The target is the complement regulator-acquiring protein of Borrelia turicatae.

Target sequence: MLKEKLISELKKDTEGLIKVVNKDKTEVEDGTQYGMKDEVFKAVTNTVNNKTLDNDENKEARRLFYSSLKYDKEKIKDFAKILKNIESDGTNKGTWIKDIMSAGREHLQSNFEKIIDKVEKSKDKLDKLSLVDLKEVKTKFDEIKSQREAFIKAVGSLIASYKAKTDGIDSDSEKLIKHVEKEYKDLITVKIPGDEISI

Starting minibinder sequence: QKVEDMTDAEILEKGIAKIEKRLKEEAKEKYGNEYTIISFEAEPSAFDTLFVNVILDLKKKDGKLLILFYGYDKRDLEEILR

This is the structural model for those sequences.
């Protein structure tokens, strides 16, 4: 009864999230890559292929970033304006944009998708787990979902503050940077502690 | 070679190799009585930040999987290489 409910929830959540990720992978970018192309993605070089993120070879990297914001095109466009203003500060160019994009967004989304894939590939074994093990799987699954939601919320709050012109952050890149450091440090923190899932 | 003299590509390559060795040794020590290591995956970030996603899969005799996840940033990679 509780075990059957947890199995059903895991299967349903996993299937739904796989469908969303697959839909995101089929999206066609507009010509500006949602405002990121010229000043954000061109400023960042993928060290694996030595090409800037705006290049065709980096389409999947860009898709991971968009998916980390649930592929909300308007939120991505609004965030692009903020990242452009951070980019205009010469002391933080490249470092902060890279940190923000990789911090939980590319890395968090990549781990999220890998966990979803592992659960999906093991779905026929879920009923063979003990209740304790199954609760642990559900708990870990919910933790990564919560981390992703916390990130999305932080980006939304920063966008709202930017639009409201809080503390002049919309017109002064130094004030914007200080505001992010003080109120939104999690956006630039990349550390994901070690974790485990038993299936 | 000193870490300060390494390119980012060298830090990634050598760092991942050291991570693999260390994690496999730790997993064998902690889980080796019940689990066998079946795969190691390391995926560098597409962004220019020297970040690596690492997954280590272990398997028990009864088929149960233990999947370990780690994230290593530039500081972590430099530290493991020292």

All structures and binding effects described here are computed predictions, and none has been measured experimentally.

The first candidate, E43R, is computed to be strongly unfavorable relative to the starting design. E43, on the binder's first strand, forms a salt bridge with target K114, whereas the variant cannot be placed on the target with confidence. Arginine presumably turns an attraction into a repulsion between two positive side chains.

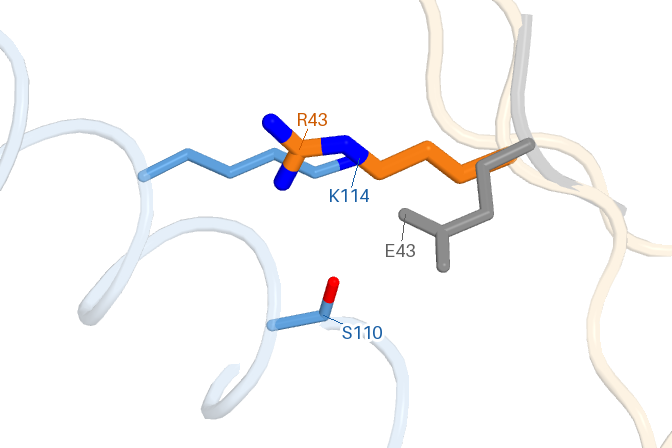
E43R is shown near target S110 and K114, with the old side chain in gray, the new one in orange and target residues in blue. Here and below, any dashes link polar atoms that lie close in one sampled model; the text goes by what most predictions agree on, which may be fewer bonds.

F47P+I67T is computed to be unfavorable. Binder loop residue F47 rests against target V44, L53, M101 and S102, while I67, on the third strand, contacts target K118 and pairs its backbone with target I197. No reliable complex emerges for the variant. Proline may constrain the loop and threonine offers less nonpolar surface, but their effects cannot be separated.

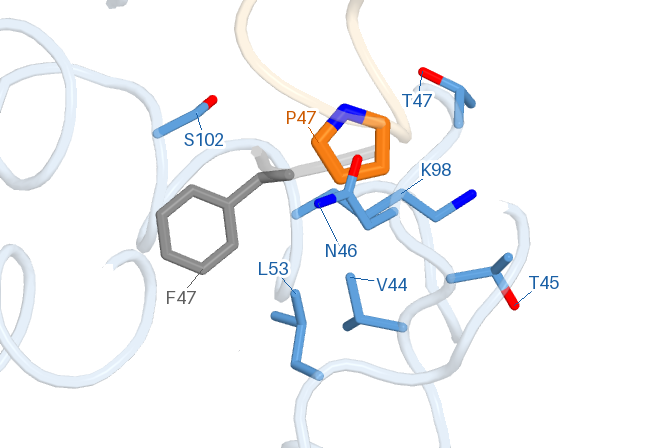
F47P is shown with target residues including V44, L53 and S102.

For D48L+I55L, the computed effect is strongly unfavorable. In the starting design, loop residue D48 lies against target T45 and forms a salt bridge with target K98, and I55 on the second strand contacts target K114. The variant's binding mode is uncertain. Loss of the charge pair, or of a beta-branched side chain suited to a strand, could be responsible.

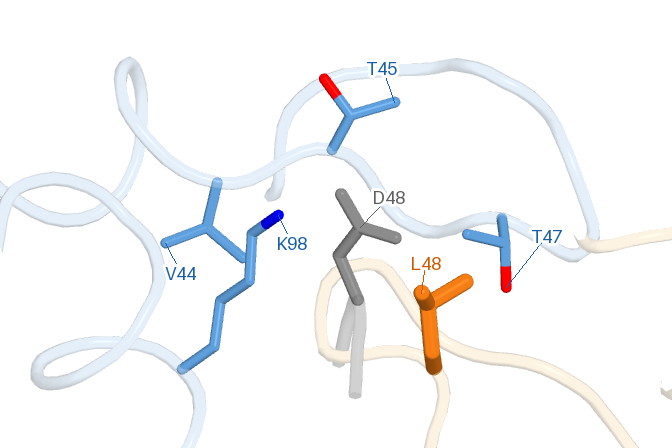
D48L is shown beside target V44, T45, T47 and K98.

F51K is computed to be unfavorable. The binder's F51 ring sits in a loop against target H107 and V190, and with lysine there the model finds no dependable placement. A flexible, charged chain is probably a poor substitute for a broad aromatic face at this patch.

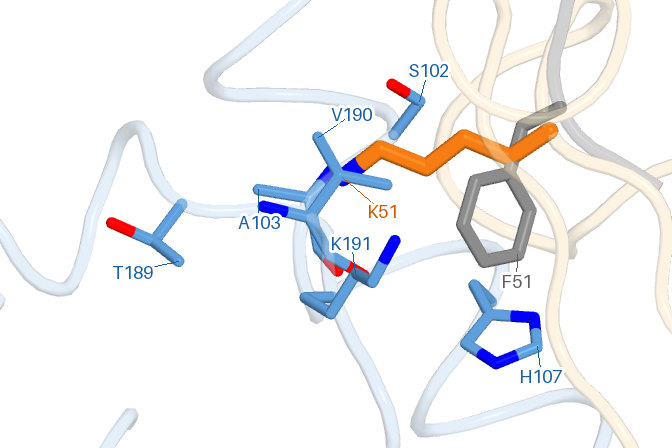
F51K is shown among target residues including H107, V190 and K191.

The candidate A46V+D57P is computed to be unfavorable, so the starting design remains the best design so far. Binder A46 only grazes target N46, T47, L53, A61 and E106, while D57 on the second strand forms a salt bridge with target K118. The new contacts cannot be assigned reliably. Proline removes both the charge and a backbone hydrogen-bond donor, which may disturb the strand, although valine could also contribute.

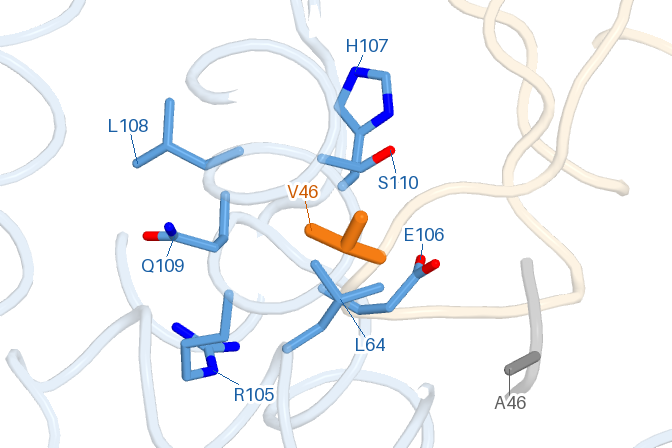
A46V is shown with nearby target residues, including R105, E106 and H107.

F47V+N53H is computed to be favorable and becomes the best design so far. Where binder F47 meets target V44, L53, M101 and S102, the smaller V47 settles against a different patch, made of target N46, A61 and R105. On the second strand, N53 only skims target H107, S110 and N111, whereas H53 hydrogen-bonds to S110 and lies against S110, N111 and K114.

Elsewhere, binder T49 gains packing and a backbone hydrogen bond with target T47, binder L65 reaches target K125, and binder L66 loses contact with target E196. Valine may let the loop reseat while the histidine ring fills a loose spot, but neither edit can be credited alone.

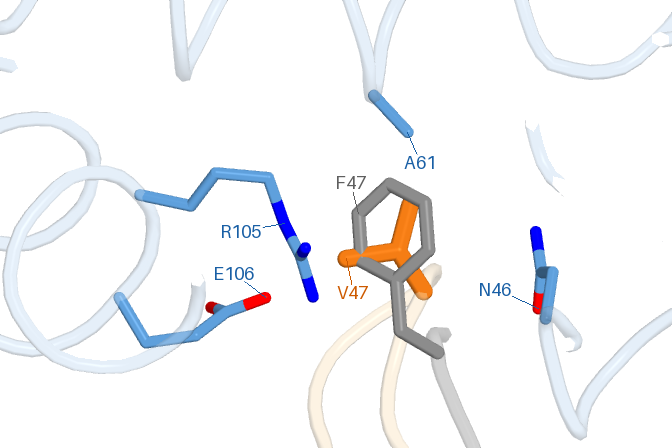
F47V is shown with target N46, A61, R105 and E106.

Added to this design, A46V+D73H is computed to be unfavorable. The backbone of binder A46 hydrogen-bonds to target N46, but V46 makes only glancing contacts in the area. Binder loop residue D73 forms a salt bridge with target K191, which H73 exchanges for packing against target H107. The bridge from binder D76 to target K191 also disappears, as does the packing of binder V47 on target N46. These losses plausibly outweigh a regained bridge between binder D48 and target K98.

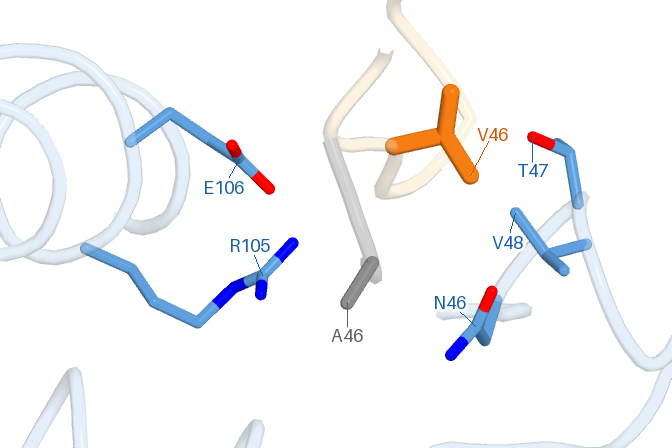
A46V is shown alongside target N46, T47, V48, R105 and E106.

The single edit A46S is computed to be favorable and is carried forward. Binder S46 only brushes target N46 and V48, without the backbone hydrogen bond to N46 that alanine makes, and the distant binder K64 gains contact with target I199. These contacts do not readily explain the gain. A small polar side chain may simply suit a lightly buried loop position.

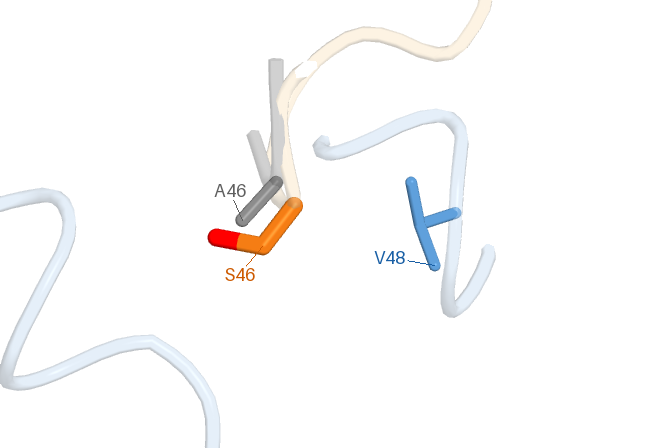
A46S is shown next to target V48.

With S45T, the computed outcome is strongly unfavorable. Binder S45 hydrogen-bonds to target E106, whereas threonine hardly engages E106 or target S110. Contacts shift along the loop: binder V47 leaves target A61 and binder T49 loses hydrogen bonds to target T47, although binder V47 and D48 make new backbone bonds. The added methyl group may keep the hydroxyl from its partner and displace the neighboring residues.

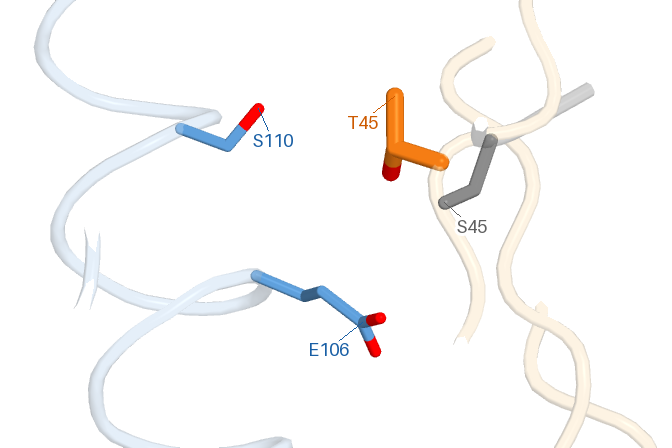
S45T is shown near target E106 and S110.

S46A+V47K is computed to be strongly unfavorable. Binder S46 makes only light contact, but V47 nestles against target N46, A61 and R105 and shares a backbone hydrogen bond with target T47. The variant has no trustworthy bound arrangement. It undoes the favorable serine edit and would put a positive charge near target R105, so both changes may carry a cost.

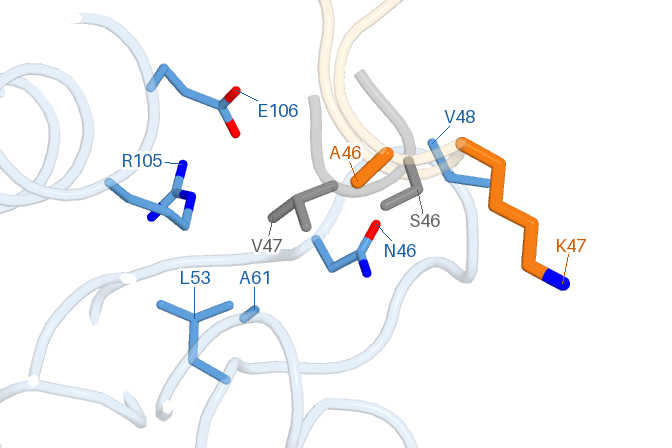
S46A+V47K is shown with target residues including N46, A61 and R105.

The pair F51H+R75N is computed to be strongly unfavorable. In the best design so far, binder F51 lies against target E106 and H107, and R75 on the second helix sits near the like charge of target K191. The variant's placement is unresolved. Removing that charge might be expected to help, so the smaller, more polar ring at position 51 is the likelier cause, consistent with F51K but not isolated here.

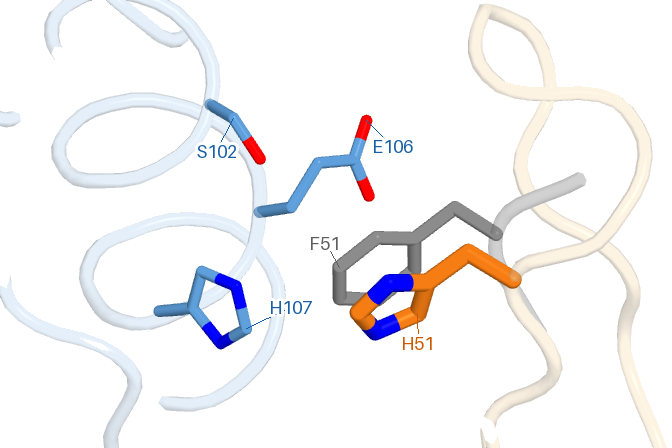
F51H is shown beside target S102, E106 and H107.

K64E is computed to be strongly unfavorable. K64, on the binder's third strand, forms a salt bridge with target D133 and leans on target I199, and the glutamate variant yields no convincing complex. Two carboxylates facing each other would be expected to repel.

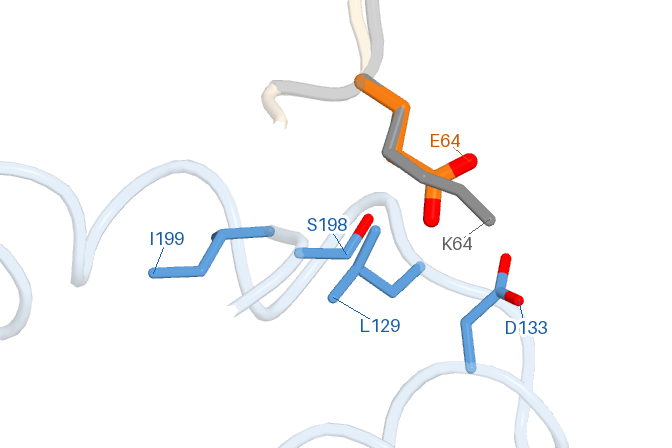
K64E is shown with target L129, D133, S198 and I199.

For E43D+D76L, the result is computed to be strongly unfavorable. Binder E43 pairs with target K114, and D76 on the second helix pairs with target K191; the variant cannot be positioned reliably. Aspartate keeps the charge but shortens the reach, while leucine cannot form a salt bridge at all. Either could account for the result.

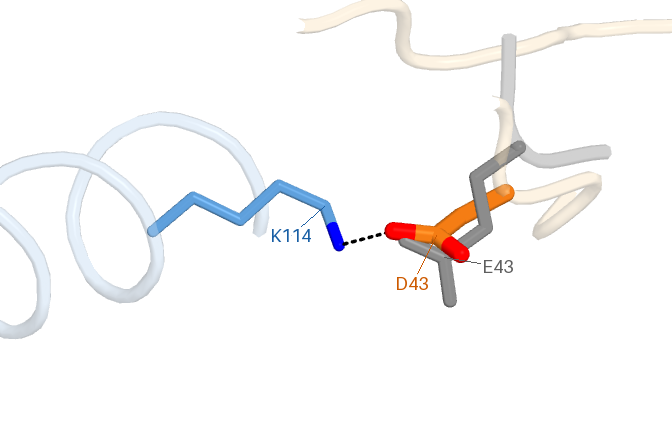
E43D is shown next to target K114.

V47L+F69I is computed to be strongly unfavorable. Binder L47 touches the same target residues as valine, namely N46, A61 and R105. On the third strand, I69 keeps the contact with target I115 and the backbone bond to target D195, but lacks phenylalanine's packing against K118 and D195. Binder L65 also loses a backbone hydrogen bond to target S198, and new contacts elsewhere, including one from binder D73 to target H107, do not appear to compensate. Loss of the ring may loosen the strand pairing, though a poorer fit of leucine cannot be excluded.

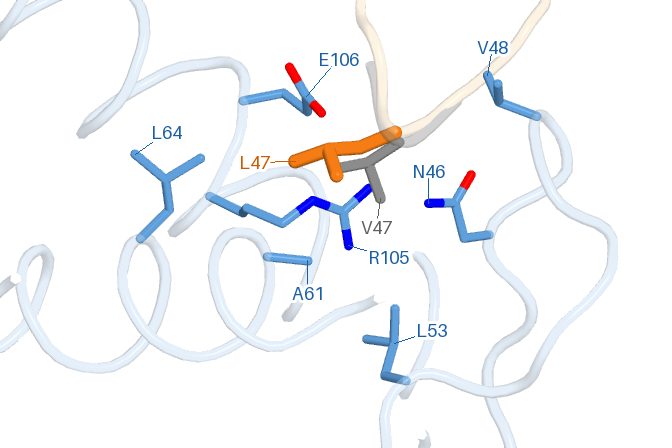
V47L is shown among target residues including N46, A61 and R105.

G71N is computed to be strongly favorable and is kept. G71, on the binder's third strand, scarcely reaches target I192. N71 hydrogen-bonds through its side chain to the I192 backbone and adds a backbone-to-backbone bond with target P193. This appears to extend the pairing along the target's strand, outweighing a lost hydrogen bond between binder Y31 and target E196.

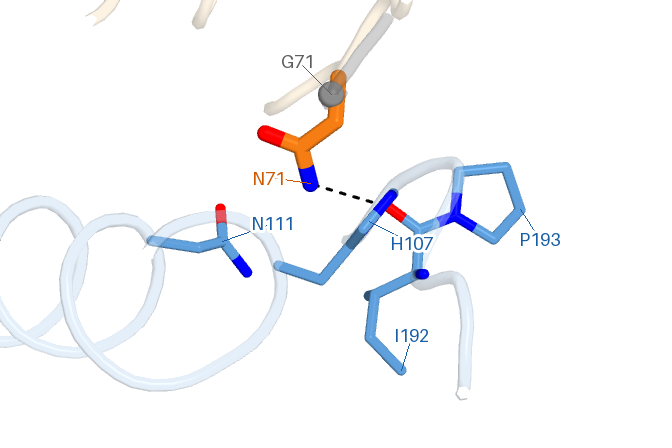
G71N is shown with target H107, N111, I192 and P193.

The best design overall carries A46S+F47V+N53H+G71N and is computed to be strongly favorable relative to the start, with a confidently predicted interface.

Final sequence: QKVEDMTDAEILEKGIAKIEKRLKEEAKEKYGNEYTIISFEAEPSSVDTLFVHVILDLKKKDGKLLILFYNYDKRDLEEILR

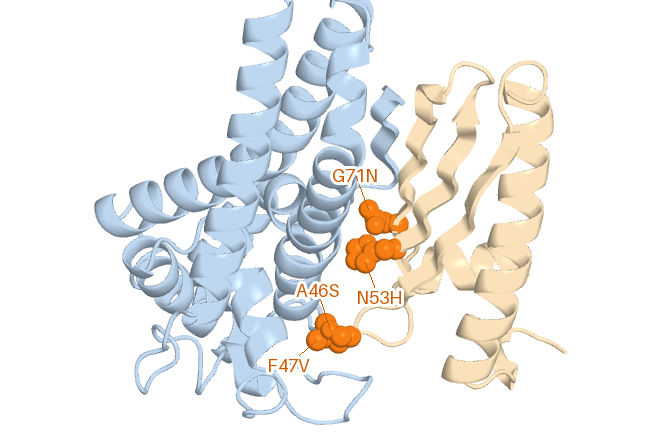
The whole final complex is shown with the target in pale blue, the binder in pale orange and the side chains that differ from the start as orange spheres.

The predictions favor a binder whose third strand pairs with the target backbone, joining binder L65, I67, F69 and N71 to target I199, I197, D195 and P193, respectively. Along this strand they favor nonpolar side chains at 67 and 69, probably an aromatic one at 69, and asparagine over glycine at 71.

In the binder's loop, the preferred residues are serine at 45 to bond with target E106, serine at 46, a compact valine at 47 and phenylalanine at 51 against target H107, with binder T49 bonding to target T47. Histidine at binder position 53 engages target S110, although it and V47 improve on the start only as a tested pair. Complementary charges surround these contacts: binder E43 meets target K114, binder E41 and D57 meet target K118, binder D73 meets target K191, and binder K64 meets target D133.

The predictions most clearly disfavor charge reversal at binder positions 43 and 64, threonine at 45 and lysine at 51. Less directly, the paired edits argue against proline at 47 or 57, valine at 46, lysine at 47, and removal of the acidic side chains near target K191.